Engineer: The target is an endonuclease domain-containing protein from Microbacteriaceae: MPGAGLAVRFQQVVAGHRVDALIGERLVVQLDGFAFHSTAADRTRDAAHDRELVARGYTVLRFTYSEVLHRWDVVERSIARAIAQGAHLAR

The starting nanobody, numbered sequentially along its chain, is: DVQLQESGGGLVQAGGSLRLSCAASGSISSLLSVGWWRQAPGKEREFVARIFLGRLIKLADSVKGRFTISIDSAENTLALQMNRLKPEDTAVYYCFATQLGRYWGQGTQVTVSS

A model of the two together, with the target as the first chain:
């Protein structure tokens, strides 16, 4: 089944939390919120959600809005590296 | 592998509009990143526009306000609407996608005459 482990699903609910993207079965990609001025509470909540996903066996990559806009090289390389290591595959 | 095929290029007068389309062999809405690059004669390939994760759009500064990038999920195509075209927009336009690797279309020529 070509591409089955490469499916990208957006805005999925995973473990009770909406994630920005799920790649394959286990690779979650999260983008920080919409503003440069996220609060400490926002960051704490995001970190807790990420830890819960990791505890359930997901790999989580989180990027800041600034990285997506200004450091696309970092974003692209990080996702590609995770996929090359099989982070999107089951088990 | 993702196969990409561009269409919609051609000759247009300065100030005119043109719409490029890119068809994909797989579901285009499930790709990490899809977009457009262009290469003018004697120049290096340059970024034009990208959609990341199906929702985050980046446009090159030189085309902001004139070009619009979109995905048509029903037709499974990526589009580039180009308005207020200038002679300096003359180039071969390439569709690209990112997933495990980078995938490129064959290119479609856009020529803007003054």
């Amino acid at each position: 089944m070509p591409g089955a482990g490469l499916a990208v699903r957006f805005q999925q609910v995973v473990a009770g939390h909406r994630v920005d993207a799920l790649i394959g079965e286990r690779l979650v990609v999260q983008l920080d919120g919409f503003a440069f001025h996220s609060t400490a509470a926002d960051r704490t909540r995001d970190a807790a959600h990420d830890r819960e996903l990791v505890a359930r066996g997901y790999t989580v990559l989180r990027f800041t809005y600034s990285e997506v806009l200004h450091r696309w090289d970092v974003v692209e390389r990080s996702i590609a590296r995770a996929i090359a290591q099989g982070a999107h595959l089951a088990r | 592998d993702v196969q990409l095929q561009e269409s919609g290029g051609g000759l247009v007068q300065a100030g005119g509009s043109l719409r490029l389309s890119c068809a994909a062999s797989g579901s285009i809405s499930s790709l990490l990143s899809v977009g457009w690059w262009r290469q003018a004669p004697g120049k290096e390939r340059e970024f034009v526009a990208r959609i990341f994760l199906g929702r985050l759009i980046k446009l090159a500064d030189s085309v902001k306000g004139r070009f619009t990038i979109s995905i048509d999920s029903a037709e499974n195509t990526l589009a580039l609407q180009m308005n207020r075209l200038k002679p300096e927009d003359t180039a071969v336009y390439y569709c690209f996608a990112t997933q495990l690797g980078r995938y490129w279309g064959q290119g479609t020529q856009v020529t803007v005459s003054s």

Analyst: Every structure and binding outcome here is a prediction from a modelled interface, not a measurement.

Engineer: The binder's S33, in CDR1, rests against target W72. Is S33G predicted to bind more or less avidly than the starting design?

Analyst: About equally, so the start remains the current lead. Glycine keeps no steady contact, binder L53 loses target A21, and binder Q99 stops packing against target L6. Those contacts seem to contribute little.

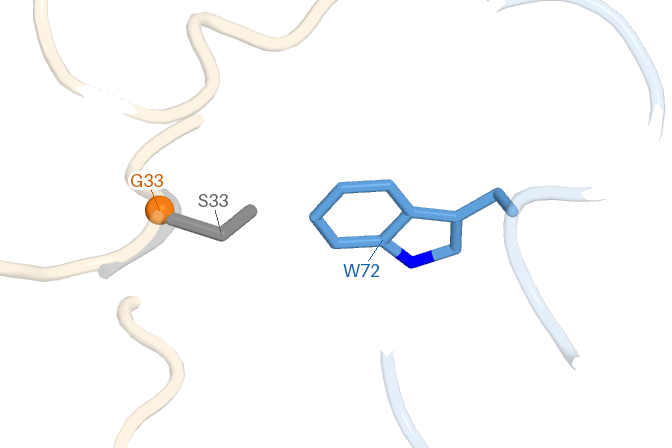
S33G near target W72, with the old side chain gray, the new one orange and target residues blue. Each close-up shows one of several predicted models, with close polar atoms joined by dashes; the text goes by what most predictions agree on, which may be fewer bonds.

Engineer: In CDR2, L53 touches target F10, A21 and L31. Is L53I expected to enhance or reduce affinity?

Analyst: It is expected to enhance it, and becomes the current lead. Isoleucine keeps those partners and adds target D20, while binder F52 gains target L31. Its branching may fit this hydrophobic strand surface better, even though binder L32 loses target V8 and I23, and binder T98 loses its hydrogen bond to target E76.

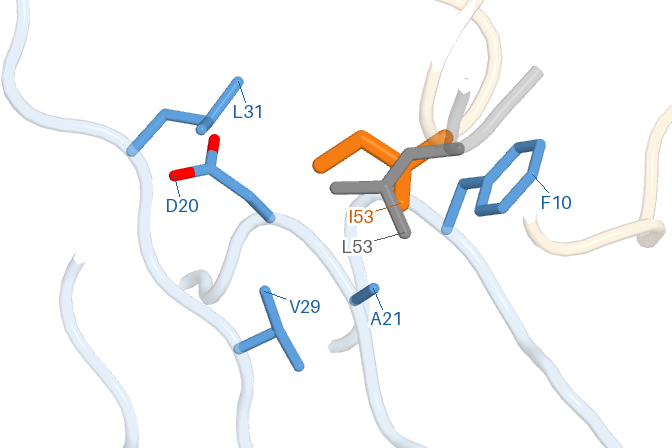
L53I among target F10, D20, A21, V29 and L31.

Engineer: R50, also in CDR2, lies against target W72. How would R50I change predicted engagement?

Analyst: It weakens it in the model. Isoleucine still touches W72, so the contacts alone don't explain the drop.

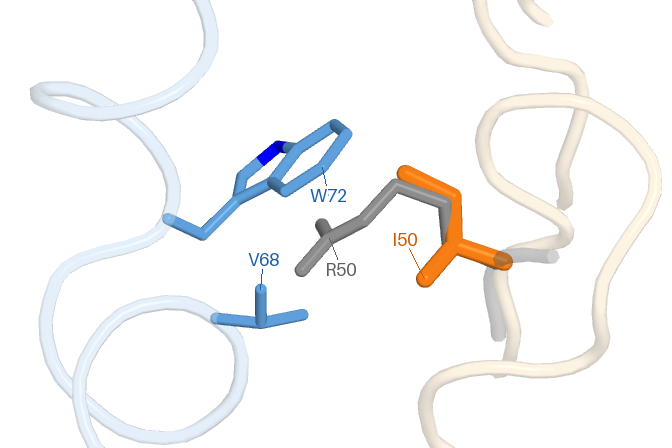
R50I beside target V68 and W72.

Engineer: CDR2's G54 only grazes target F10. Should we expect G54D to bind more or less avidly?

Analyst: Far less avidly, by prediction, and the mutant has no reliable placement on the target. Perhaps the loop needs glycine's flexibility, or a charged side chain sits poorly beside F10.

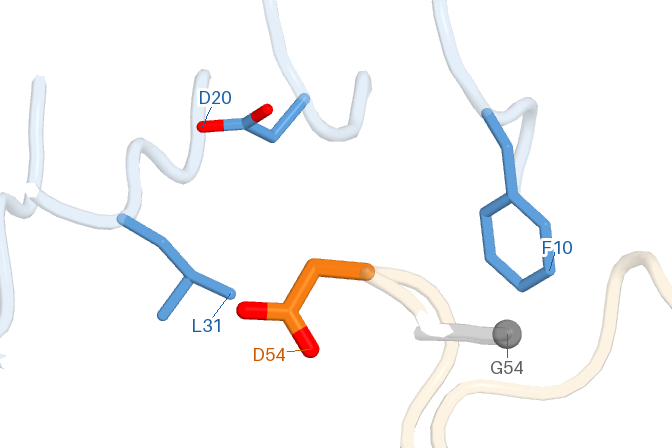
G54D laid onto the earlier design's pose, near target F10, D20 and L31.

Engineer: Its neighbour R55 forms a salt bridge with target D20. Is R55F expected to raise or lower affinity?

Analyst: It is expected to lower it sharply, with no dependable bound arrangement. Phenylalanine cannot pair with aspartate's charge, so the bridge may help anchor the loop.

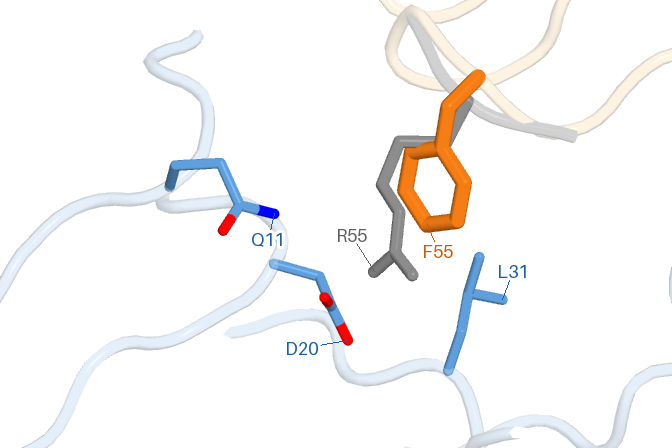
R55F laid onto the earlier design's pose, near target Q11, D20 and L31.

Engineer: S30 in CDR1 brushes target V8 and F10. What does S30R do to modelled engagement?

Analyst: It leaves it about unchanged, and isn't kept. Arginine also brushes target R9, but all its contacts stay marginal, which probably explains the lack of gain.

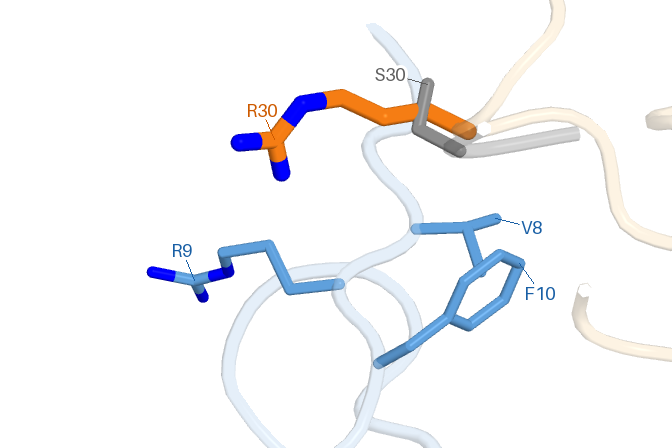
S30R beside target V8, R9 and F10.

Engineer: At that same serine, is S30I predicted to bind more or less avidly?

Analyst: Less avidly. Isoleucine only skims target V8. Since serine and arginine fare alike, this edge position may prefer a polar side chain.

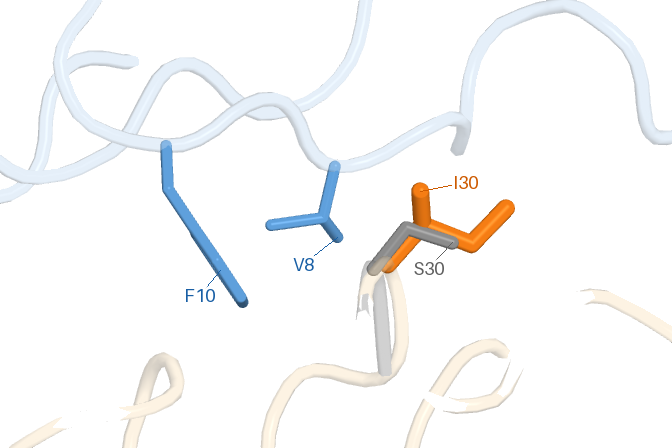
S30I near target V8 and F10.

Engineer: Back at binder R50, against target W72, is R50V expected to enhance or reduce affinity?

Analyst: The expected reduction is large, and no trustworthy pose emerges. Results decline from arginine to isoleucine to valine, suggesting that reach matters, and perhaps a positive charge against the aromatic ring.

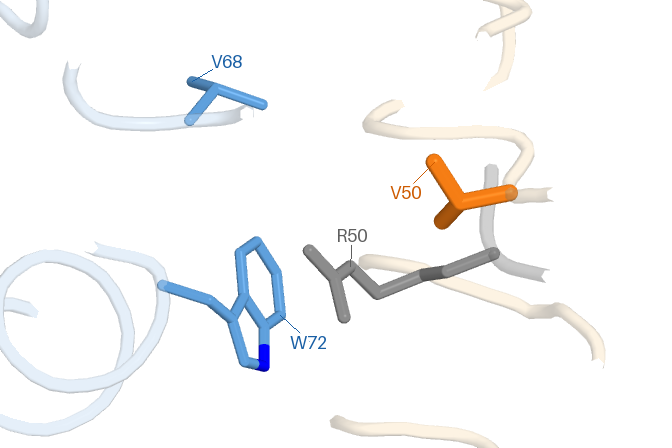
R50V with target V68 and W72.

Engineer: CDR3's R102 makes a salt bridge to target E76. How would R102K alter predicted engagement?

Analyst: Hardly at all, so arginine stays. Lysine preserves the bridge, suggesting that either positive side chain serves.

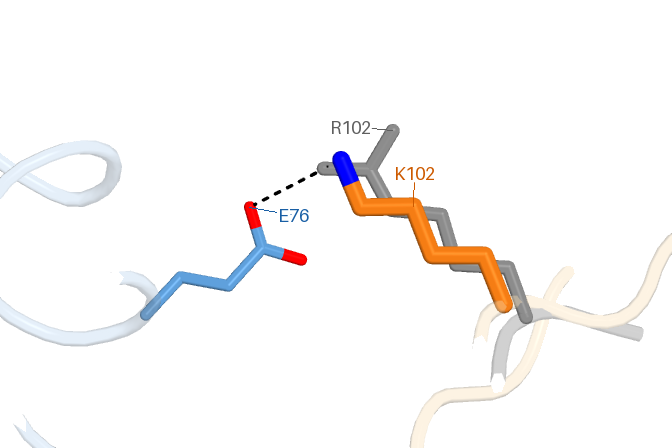
R102K opposite target E76.

Engineer: F52 in CDR2 nestles among target L31, V68, W72, V75 and I79. Is F52W predicted to bind more or less avidly?

Analyst: Less avidly. Tryptophan reaches target V29 and F63 but gives up W72. The larger ring may sit less comfortably against the helical face.

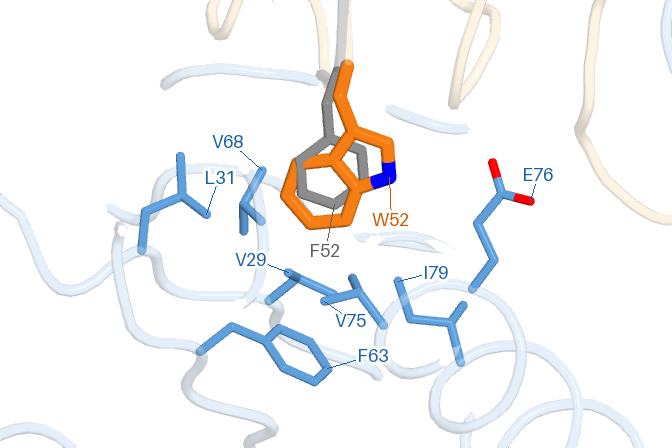
F52W among target V29, L31, F63, V68, V75, E76 and I79.

Engineer: CDR2's L56 now contacts target Y65, V68 and L69. Is L56I expected to raise or lower affinity?

Analyst: It is expected to raise it, making L53I/L56I the current lead. I56 settles against target L31 and V68, while binder F52 loses target L31 and binder I53 loses target D20. Branching nearer the backbone may suit the space between strand and helix.

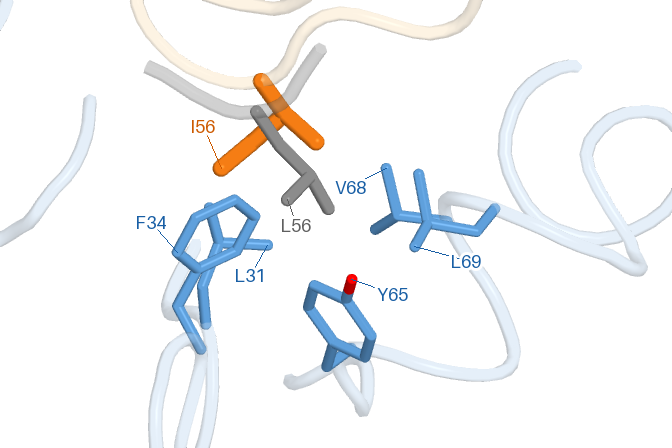
L56I with target L31, F34, Y65, V68 and L69.

Engineer: L100 in CDR3 leans on target L6. How would L100G change modelled engagement?

Analyst: It strengthens it in the model, so the current lead becomes L53I/L56I/L100G. Glycine merely brushes target A80 and I83, so contacts don't explain the gain. Less bulk or more flexibility might let the loop relax.

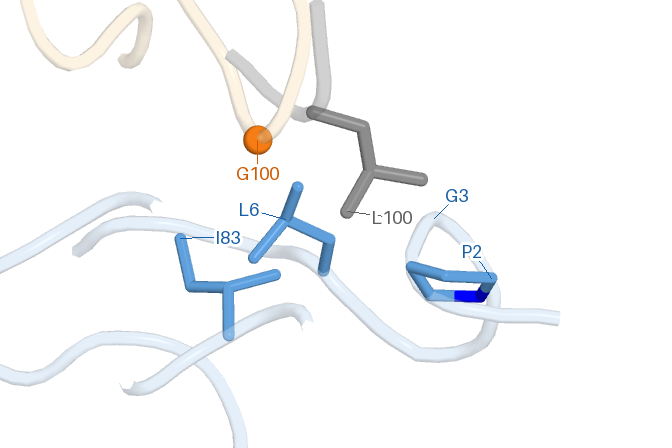
L100G near target P2, G3, L6 and I83.

Engineer: Binder F52 now touches target V68, W72, V75 and I79. Is F52N predicted to bind more or less avidly?

Analyst: Far less avidly. Asparagine keeps V68 and W72 and hydrogen-bonds to V68's backbone, but misses V75 and I79. Binder I56 loses target L31, and binder K58 loses its hydrogen bond to target L69's backbone. Binder I53 and T98 gain target W72 and E76, respectively, but that apparently cannot replace the ring's hydrophobic packing.

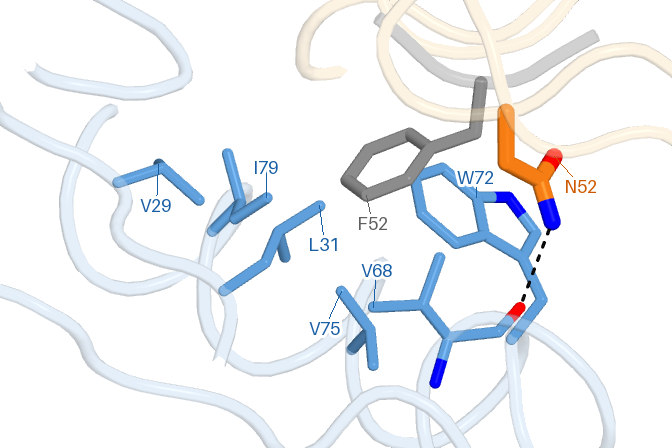
F52N among target V29, L31, V68, W72, V75 and I79.

Engineer: CDR1's L32 sits against target I23 and I79. Is L32W expected to enhance or reduce affinity?

Analyst: It is expected to reduce it greatly. Yet tryptophan adds target L6, V8 and I83, plus a hydrogen bond to L6's backbone, and binder S30 and I56 gain target A7 and L69, respectively. These gains don't account for the result, though accommodating the bulk might strain the fit.

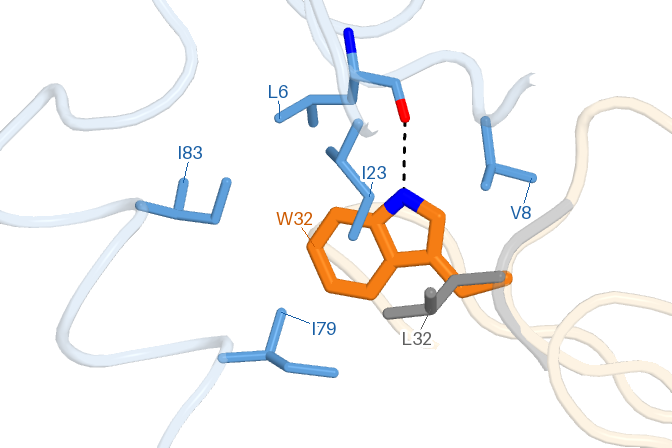
L32W among target L6, V8, I23, I79 and I83.

Engineer: Binder R102 still pairs with target E76. What would R102Y do to predicted engagement?

Analyst: It would weaken it. Tyrosine touches E76 and hydrogen-bonds to it, but the salt bridge is gone. Given that lysine is tolerated, charge is probably what counts.

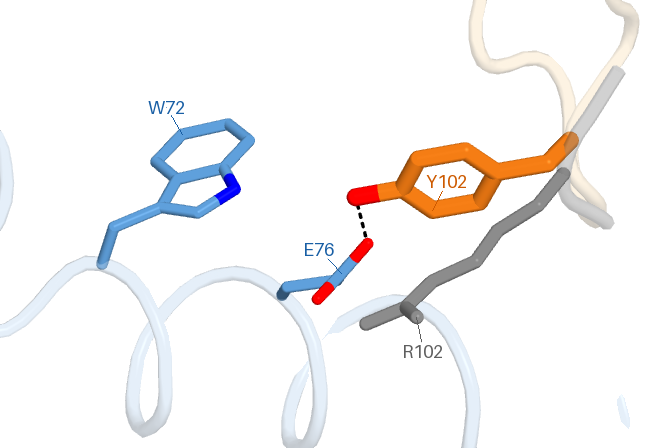
R102Y beside target W72 and E76.

Engineer: Q99 in CDR3 touches target L6 and hydrogen-bonds to its backbone. Is Q99L predicted to bind more or less avidly?

Analyst: About equally, so glutamine stays. Leucine keeps the packing without the hydrogen bond, and binder L32 loses target I23. That bond appears dispensable.

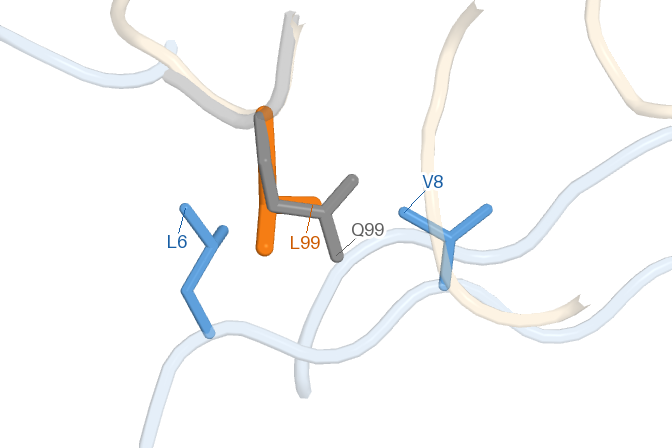
Q99L near target L6 and V8.

Engineer: Binder I53 now rests on target F10 and L31. Is I53W expected to raise or lower affinity?

Analyst: It is expected to lower it steeply. Tryptophan keeps F10, loses L31 and spreads to target A21, V29, V68, W72 and I79. Binder L32 gains target V8 and W72, but binder F52 loses target V75 and I79, and binder I56 loses target L31. The large ring probably displaces its neighbours.

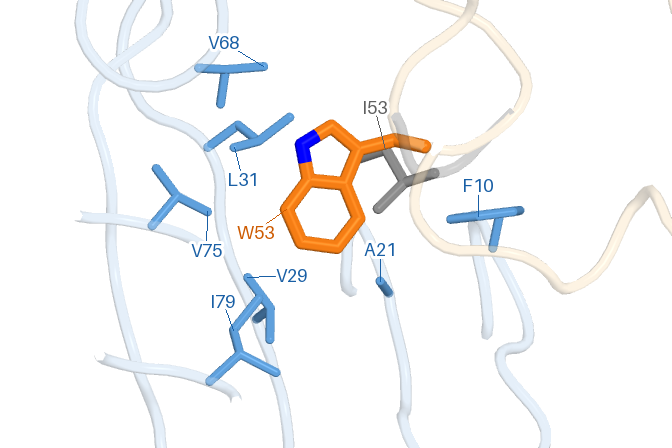
I53W among target F10, A21, V29, L31, V68, V75 and I79.

Engineer: Which design is best overall?

Analyst: L53I/L56I/L100G is predicted to bind far better than the start, with moderate confidence in its modelled interface. Its sequence is: DVQLQESGGGLVQAGGSLRLSCAASGSISSLLSVGWWRQAPGKEREFVARIFIGRIIKLADSVKGRFTISIDSAENTLALQMNRLKPEDTAVYYCFATQGGRYWGQGTQVTVSS

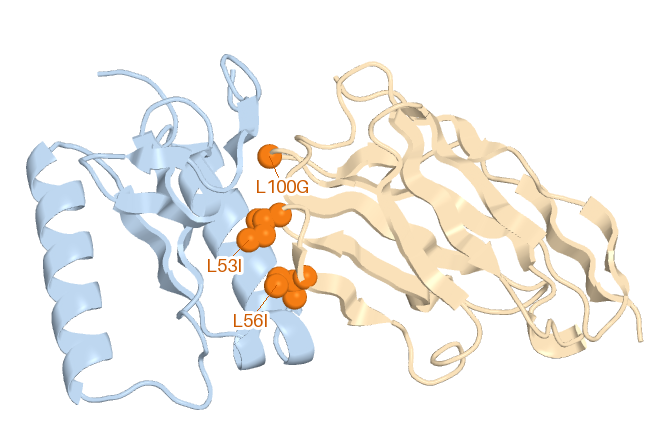
The whole final complex, with the target pale blue, the binder pale orange and side chains that differ from the start as orange spheres.

Engineer: What does this target want from a binder?

Analyst: The predictions favor a closely fitted hydrophobic core built mainly from CDR2. Phenylalanine at binder 52 covers the target's helical V68, W72, V75 and I79. Isoleucine at 53 meets target F10 and L31, isoleucine at 56 meets target L31, Y65 and V68, and CDR1's leucine at 32 meets target I23 and I79.

Around that core, they favor binder R50 against target W72, binder R55 pairing with target D20 and hydrogen-bonding to target Y65, and arginine or lysine at binder 102 facing target E76. Binder K58 bonds to target L69's backbone, though no replacement tests it. Glycine is preferred over aspartate at binder 54 and over leucine at 100.

On the binder, the predictions argue against tryptophan at 32, 52 or 53, asparagine at 52, isoleucine at 30, short branched residues at 50, and uncharged aromatics at 55 or 102. Matching shape and charge appears to matter more than adding contacts.